# A Helical Binder on a Lipase Chaperone: A Study in Side-Chain Fit

## The target and its site

The target is a lipase secretion chaperone from *Vibrio*, possibly one domain of it. Such chaperones help secreted bacterial lipases reach their active fold.

Target sequence: ESERNNALAKQLEQASQLGSQDKYIARVALVGDAGAQRLQKLDEQRASFETKLATYLKQGQDILNRNFLGQDEKQAEIIALRKQSFDATQWRRIEALERIHDSQN

The site is built largely from helices. Leu12, Leu42 and Leu97 of the target offer greasy patches, Asn5 and Ser16 offer polar groups, and charge comes from Glu13 on one side and Arg38, Arg46 and Arg93 on the other. The binder is a 65-residue helical miniprotein that meets this surface with its helices 2, 3 and 4.

Starting binder sequence: DDDLEKAFKKKAKKLGLSESNQKIAFKLFKNLFGLDPDEEDAAFDVSDEPLAEIVALLAPTFKNQ

Here is the predicted structure of the unmutated complex.
């Protein structure tokens, strides 16, 4: 039971390294069509979030580069952008990711 | 790290996973999302609706059926 599920998880980790079509085929073989569809939805959710995050970070950097704004004005515009771009349940996560991004630049 | 894992396991437990399967599912979740334990707490809101949805999509793979 647990040993079977541990082996399955390792096989799914290996499958995740494949290109999209090969990954889906491998997942169907491992967990069936319904399971592969659920895992594809997870991949799509991650990709969608990463795209929205990248767009938000670029727009935030553009705001920070506006020399005619004071720091308080920049912060207010970034907060407004965050509220416009993401649901309220995501704002803490976005703030955390933004700190990580900013510390790297 | 601890907070994300605790939240994940709590949600997985509500969906019927044994403790060992909760751990297995959490490892797979981290792999699928490319998460570093030291940075992942900053990257996820453990009370977030997306985490509950992620667990709901992942947990059926490890239920004993």
């Amino acid at each position: 039971e647990s040993e079977r599920n541990n082996a399955l998880a390792k096989q799914l980790e290996q499958a995740s390294q494949l290109g999209s079509q090969d990954k889906y085929i491998a997942r169907v073989a491992l967990v069936g069509d319904a399971g592969a569809q659920r895992l594809q939805k997870l991949d799509e959710q991650r990709a969608s979030f990463e795209t929205k995050l990248a767009t938000y970070l670029k727009q935030g950097q553009d705001i920070l580069n506006r020399n005619f704004l004071g720091q308080d004005e920049k912060q207010a515009e970034i907060i407004a952008l965050r509220k416009q771009s993401f649901d309220a349940t995501q704002w803490r996560r976005i703030e955390a990711l933004e700190r990580i991004h900013d510390s790297q630049n | 790290d601890d907070d994300l894992e605790k939240a994940f396991k709590k949600k997985a437990k509500k969906l019927g996973l044994s403790e060992s399967n909760q751990k297995i599912a959490f490892k797979l979740f981290k792999n699928l999302f490319g998460l570093d334990p030291d940075e992942e707490d900053a990257a996820f809101d453990v009370s977030d609706e997306p985490l509950a949805e992620i667990v709901a999509l992942l947990a059926p793979t490890f239920k004993n059926q």

All structures and outcomes here were computed by a model, not measured at the bench. At each step, substitutions were made in the template, meaning the best design so far, and the result was compared with it.

## The start of helix 2 and the inner face of helix 4

The first substitution was Ser20Lys, near the start of helix 2. Ser20 made only slight contact with the target's Ser2. The change was predicted to impair binding severely, and the template stayed as it was. The model settled on no reliable placement for the variant, so there are no new contacts to read. Lysine is much longer than serine, and its bulk may not have suited this close approach.

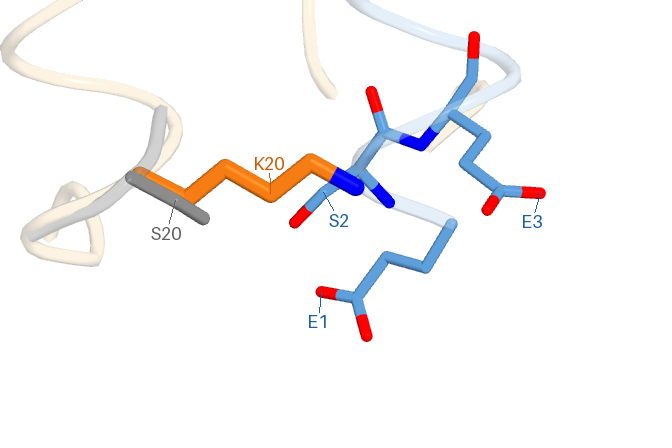
Close-up of Ser20Lys laid onto the earlier design's pose, with the old side chain gray, the new one orange, and the target's Glu1, Ser2 and Glu3 blue. In every panel, a dashed line is a polar contact in that particular model; the text counts only contacts that most of the models share.

Next came Phe44Asn + Leu57Arg. Phe44, in helix 3, lay against the target's Arg93. Leu57, in helix 4, was packed among Arg38, Lys41 and Leu42 of the target, and its backbone hydrogen-bonded to Arg38. The pair was far inferior by the score, and the template was kept. Again no dependable pose emerged. Arg57 would have brought positive charge toward Arg38 and Lys41, a likely source of repulsion, though the pair cannot show how much each substitution cost.

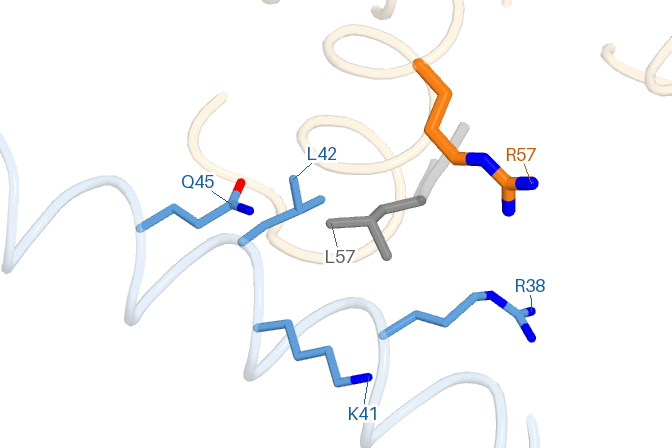
Close-up of Leu57Arg laid onto the earlier design's pose, with the target's Arg38, Lys41, Leu42 and Gln45.

Leu57Val + Pro60Ala then tested smaller side chains on the same helix. Leu57 had the contacts just described, and Pro60 rested against the target's Arg38. Binding was predicted to be much impaired, so the template did not change. The model could not place this variant with confidence either. Both substitutions remove nonpolar bulk, which may have left the surface poorly filled; their separate effects are unknown.

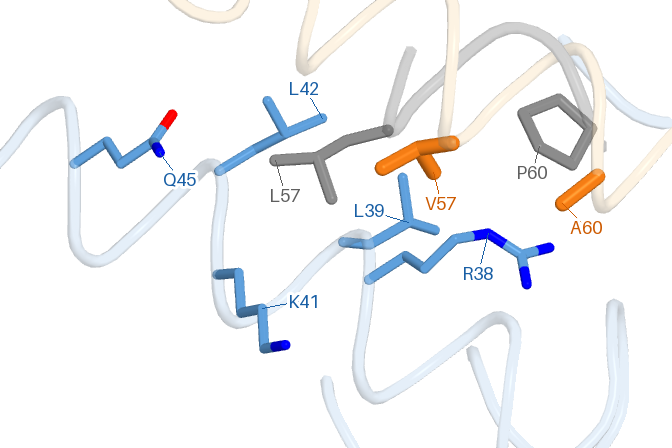
Close-up of Leu57Val and Pro60Ala laid onto the earlier design's pose, with the target's Arg38, Leu39, Lys41, Leu42 and Gln45.

Thr61Lys + Phe62Leu followed, near the end of helix 4. Thr61 lightly touched the target's Leu8, Leu12, Val31 and Arg38. Phe62 packed against Asn5 and Ala9, with its backbone hydrogen-bonded to Asn5. This pair, too, was inferior by a wide margin, and the template stood. With no trustworthy pose, the cause is open; one possibility is that a charged lysine was poorly suited to a largely nonpolar neighborhood.

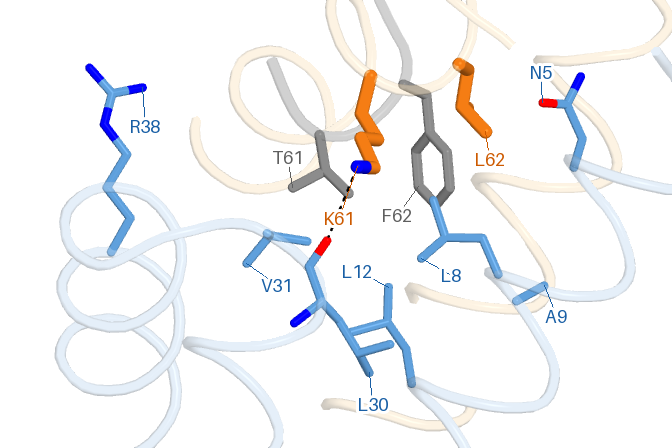
Close-up of Thr61Lys and Phe62Leu, with the target's Asn5, Leu8, Ala9, Leu12, Leu30, Val31 and Arg38.

## The middle of helix 2

Leu28 sits midway along helix 2, where it packed on the target's Leu12 and Glu13. The substitution Leu28Val kept a nonpolar side chain but shortened it. It was predicted to impair binding, clearly though not drastically, and was not carried forward. Val28 packed on Ala9 instead of Leu12 and Glu13. Elsewhere, Thr61 gained packing on Val31 and the backbone of Gln65 a hydrogen bond to Arg4, while Phe62 lost its packing on Ala9. The smaller side chain probably reached less of the surface.

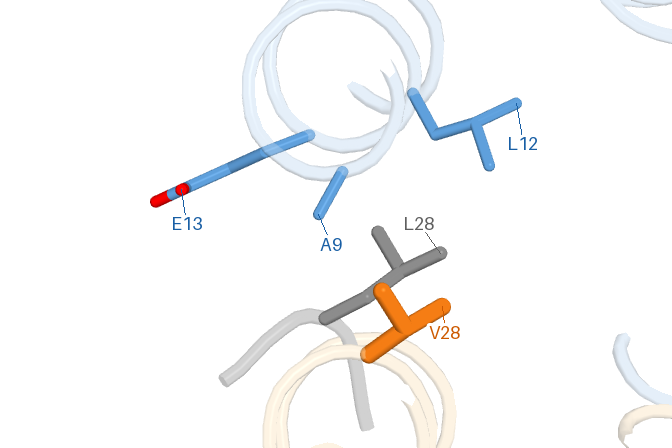
Close-up of Leu28Val, with the target's Ala9, Leu12 and Glu13.

Leu28Gln, made in the same template, kept much of the length but brought in a polar group. The predicted loss was larger this time, and the leucine stayed. No reliable pose was found. A polar amide beside Leu12 would be expected to give up nonpolar contact.

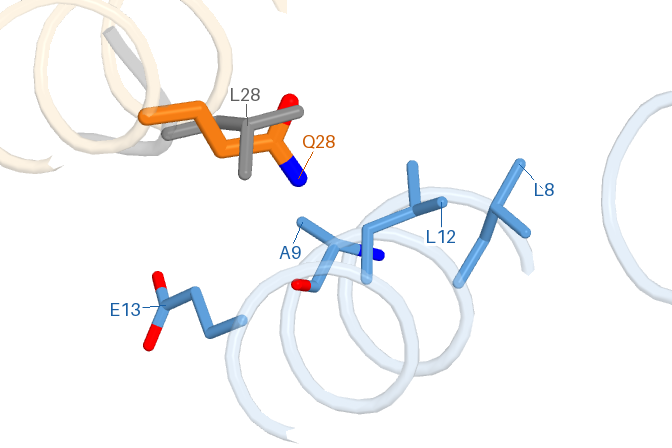
Close-up of Leu28Gln laid onto the earlier design's pose, with the target's Leu8, Ala9, Leu12 and Glu13.

## Helix 4, the arginines and the chain end

Pro50Glu + Ala56Ser changed two places on helix 4. Pro50, near its start, only grazed the target's Thr89, and Ala56 had no steady contact. The pair was predicted to improve binding and became the new template. Glu50 formed salt bridges with the target's Arg46 and Arg93, and Ser56 hydrogen-bonded to Arg38. The binder also shifted: Leu28 now packed on Ala9, Asp41 on Ile100, and the backbone of Phe44 bonded to Arg93, while Ile24 lost its packing on Ser2, Asn31 its hydrogen bond to Ser16, and the backbone of Leu32 its bond to Arg46. Opposite charges meeting at Glu50 are a plausible reason for the gain, but the two substitutions were not separated.

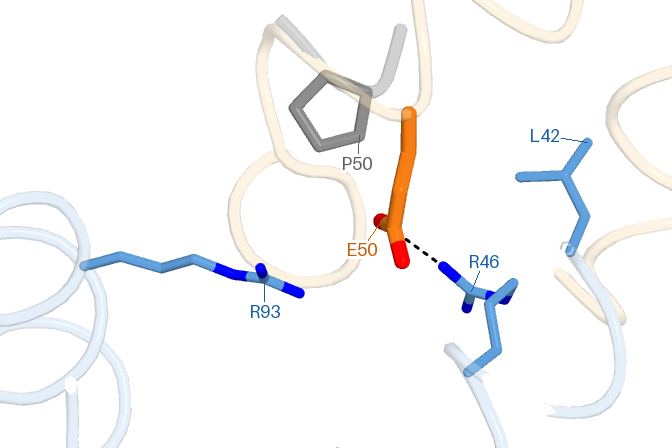
Close-up of Pro50Glu, with the old binder laid onto the new pose and the target's Leu42, Arg46 and Arg93.

Asp41Met + Gln65Tyr was tried next. Asp41, at helix 3, packed on the target's Ile100; Gln65, the last residue, lightly touched Glu1, Arg4, Asn5 and Leu8. The result was far inferior by the score, leaving the template untouched. The model gave no firm pose. Tyr65 is much bulkier than glutamine and may have fitted badly, but Met41 could equally be to blame.

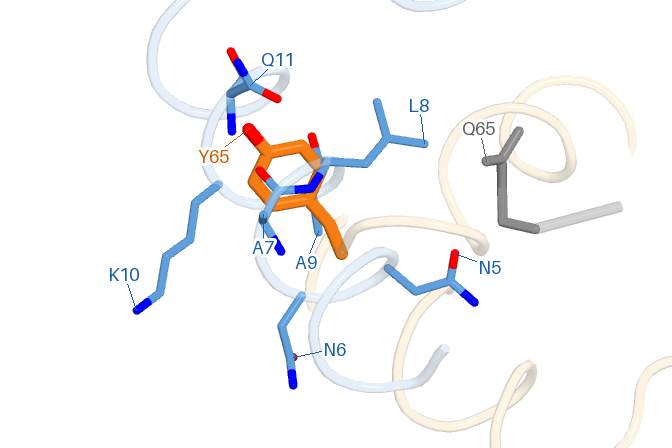
Close-up of Gln65Tyr laid onto the earlier design's pose, with the target's Asn5, Asn6, Ala7, Leu8, Ala9, Lys10 and Gln11.

Ile24Lys + Ser56Arg placed two positive charges at the interface. Ile24, in helix 2, packed on the target's Asn5 and Asn6, and Ser56 hydrogen-bonded to Arg38. A large loss was predicted, and neither substitution was kept. The variant had no confident placement. Arg56 would face Arg38, where like charges should repel, but the contribution of Lys24 cannot be told apart.

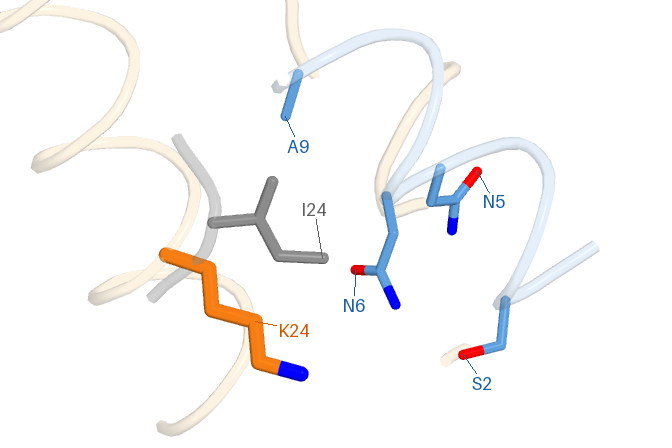
Close-up of Ile24Lys, with the target's Ser2, Asn5, Asn6 and Ala9.

Gln65Asn returned to the chain end, where Gln65 still made only light contacts. This single substitution was superior by the score and became the template. Asn65 hydrogen-bonded to Asn5 and to the backbone of Arg4, its own backbone bonded to Arg4, and it packed on Leu8. Leu57 also gained packing on Gly35. The shorter amide seems to suit this polar corner better.

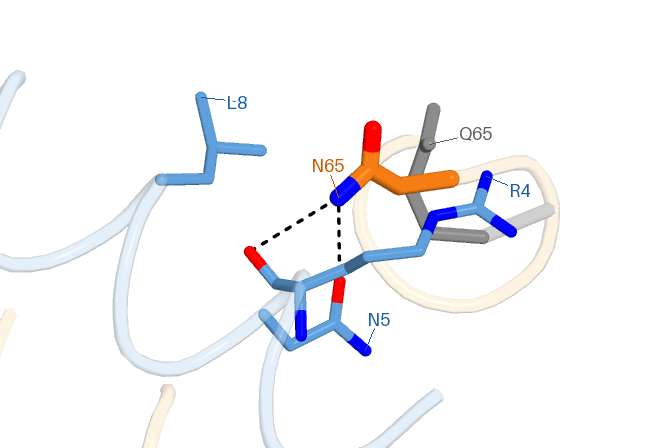
Close-up of Gln65Asn, with the target's Arg4, Asn5 and Leu8.

## The center of helix 2 and the loop before helix 4

Asn31His + Leu32Tyr altered neighbors in helix 2. Asn31 packed on the target's Glu13, while Leu32 brushed Leu12, Ser16, Arg27, Leu39 and Asp43. The pair was predicted to impair binding greatly, and the template remained. Yet the new contacts looked rich: His31 kept Glu13 and hydrogen-bonded to Ser16, and Tyr32 hydrogen-bonded to Arg27, packed on Leu39 and Leu42, and bonded to Arg46 through its backbone. The pose shifted, however, and Leu28 lost Ala9, Asp41 lost Ile100, and the backbone of Phe33 lost Arg46. Perhaps the bulky tyrosine was accommodated only by displacing these neighbors.

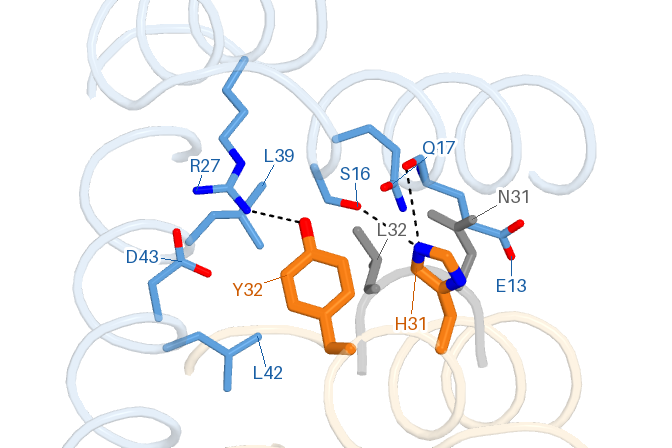
Close-up of Asn31His and Leu32Tyr, with the target's Glu13, Ser16, Gln17, Arg27, Leu39, Leu42 and Asp43.

Leu32Ile tested a much gentler change at the same position, from the same light contacts. It was inferior by the score, and leucine was retained. Ile32 packed on Leu39, and Leu28 gained Glu13, but Asn65 lost its hydrogen bond to Asn5 and its packing on Leu8. How a substitution at position 32 would disturb the distant chain end is not evident from the contacts.

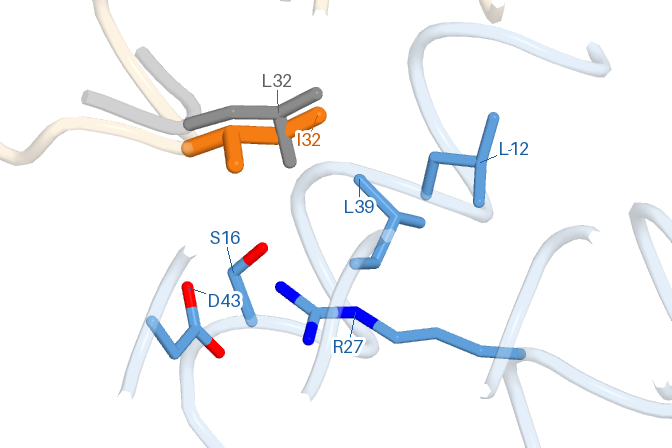
Close-up of Leu32Ile, with the target's Leu12, Ser16, Arg27, Leu39 and Asp43.

Ser47Ala fell in the loop before helix 4, where Ser47 just touched the target's Arg93. Small as it was, the substitution was predicted to weaken binding substantially, and it was dropped. Ala47 grazed Thr89 instead, and the pose moved. The binder's Glu53 gained a salt bridge with Lys41 and a hydrogen bond to Gln45, and the backbone of Leu32 bonded to Arg46; lost were Leu28 on Ala9, Asp41 on Ile100, and the backbone bond from Phe33 to Arg46. These mixed changes do not explain so large a drop.

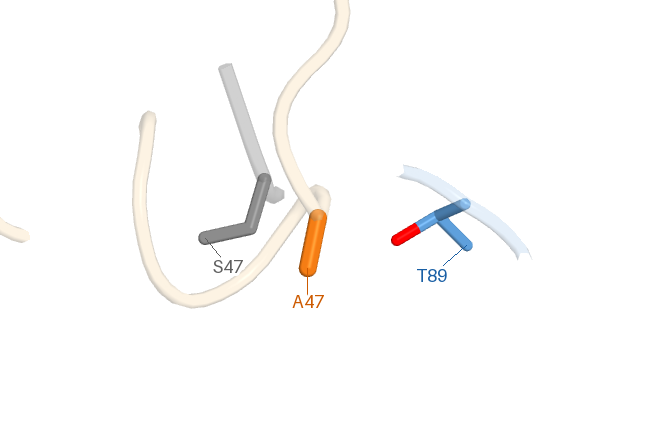
Close-up of Ser47Ala, with the old binder laid onto the new pose and the target's Thr89.

## The charged rim and helix 3

Asn21Asp + Lys27Arg + Leu32Ile + Asp45Lys changed four positions together. In helix 2, Asn21 hydrogen-bonded to the target's Asn5, Lys27 barely met Glu13, and Leu32 had its usual light contacts. In helix 3, the backbone of Asp45 bonded to Arg46 and Arg93. The combination was superior by the score and became the template. Arg27 formed a salt bridge with Glu13 and a hydrogen bond to Asn6; Lys45 packed on the target's Glu50; Ile32 packed on Leu39. Asp21 kept its bond to Asn5 but lay near Glu1, a like charge. Ile24 exchanged Asn5 for Ser2, Asn31 regained Ser16, the binder's Glu40 packed on Ile100, and the binder's Glu50 lost its salt bridge with Arg93. Better charge pairing by Arg27 may have helped, but no single substitution can take the credit.

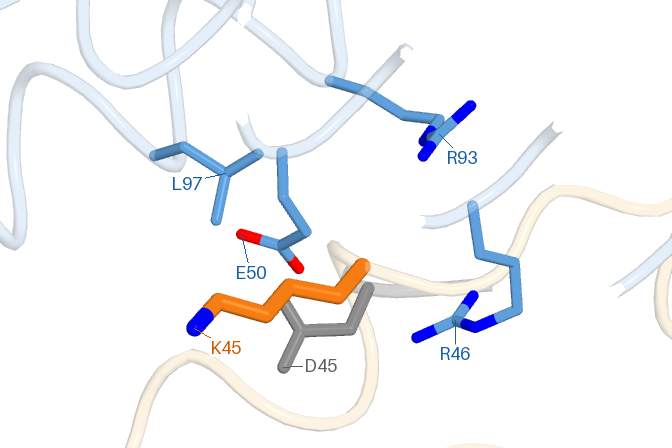
Close-up of Asp45Lys, with the target's Arg46, Glu50, Arg93 and Leu97.

Asn31His + Asp41Glu began from Asn31 packed on Glu13 and hydrogen-bonded to Ser16, and Asp41 packed on Leu97 and Ile100. The score was essentially level, so the template was not replaced. His31 kept Glu13 but lost Ser16; Glu41 kept Ile100 but lost Leu97. Both are fairly conservative changes, which may be why little was altered.

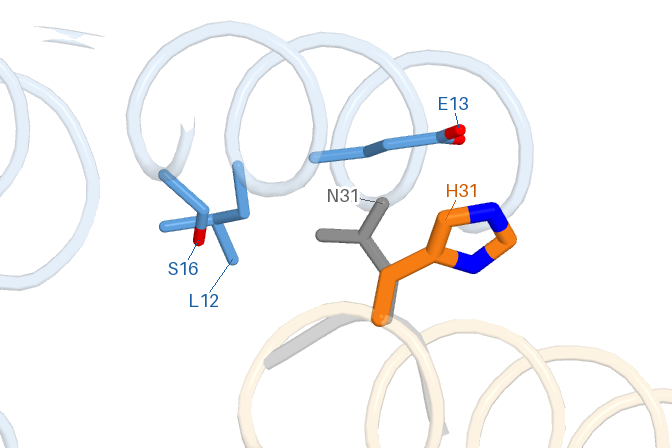
Close-up of Asn31His, with the target's Leu12, Glu13 and Ser16.

Asp21Asn + Phe44Ala reversed one earlier substitution and trimmed an aromatic. Asp21 hydrogen-bonded to Asn5 near Glu1; Phe44 packed on Ala96, Leu97 and Ile100, with its backbone bonded to Arg93. The pair was predicted to impair binding, and the template held. Ala44 kept the backbone bond and Leu97 but lost Ala96 and Ile100. Asn21 kept Asn5, Ile24 regained it, Glu50 recovered Arg93, and Phe62 packed on Ala9. The lost aromatic bulk is the likelier cause, though the pair leaves this unproven.

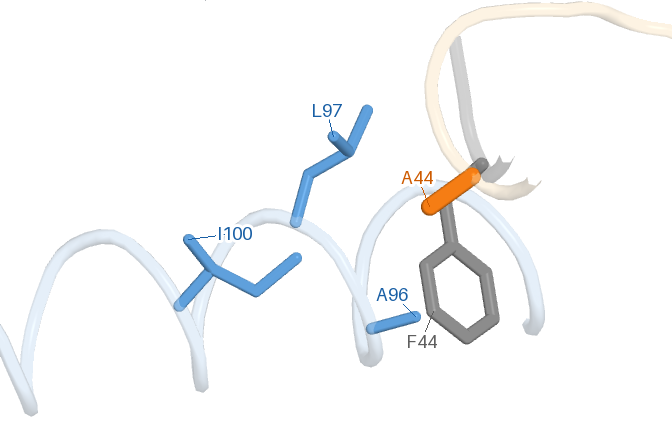
Close-up of Phe44Ala, with the target's Ala96, Leu97 and Ile100.

## The finished design

The best design was therefore the one carrying Asn21Asp, Lys27Arg, Leu32Ile, Asp45Lys, Pro50Glu, Ala56Ser and Gln65Asn. It was far superior to the starting binder by the score, and its modeled interface is confident.

Final binder sequence: DDDLEKAFKKKAKKLGLSESDQKIAFRLFKNIFGLDPDEEDAAFKVSDEELAEIVSLLAPTFKNN

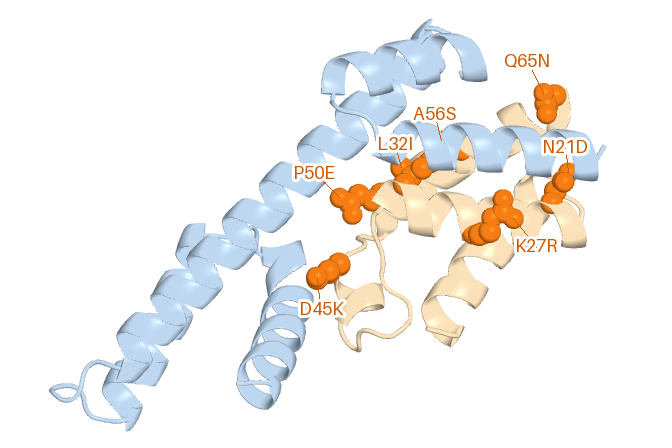
The whole final complex, target pale blue and binder pale orange, with side chains that differ from the start shown as orange spheres.

## What this target wants from a binder

The predictions favor a nonpolar core with matched polar contacts around it. Position 28 carries the clearest lesson: leucine, facing Ala9 and Leu12, outscored both a shorter valine and a polar glutamine, each tested alone. Phenylalanine at 44, against Ala96, Leu97 and Ile100, and leucine at 57, against Gly35, Arg38 and Leu39, also appear to matter, although every replacement there came with a second change. The same caution applies to Ile24 and Phe62.

Around this core, the predictions favor an acid at 50 facing Arg46, a small hydroxyl at 56 near Arg38, and arginine at 27 facing Glu13, all supported only by combined substitutions. Asparagine at 65 has firmer support, having improved the score alone. Position 32 depends on context: isoleucine scored worse alone but was part of a better combination.

What the predictions advise against is lysine at 20, alanine at 47 and, less certainly, positive charge near Arg38 or large aromatics at 32 and 65. Asp21, close to Glu1, remains an open question. Fresh contacts alone are a poor guide, since some variants gained several and still scored worse.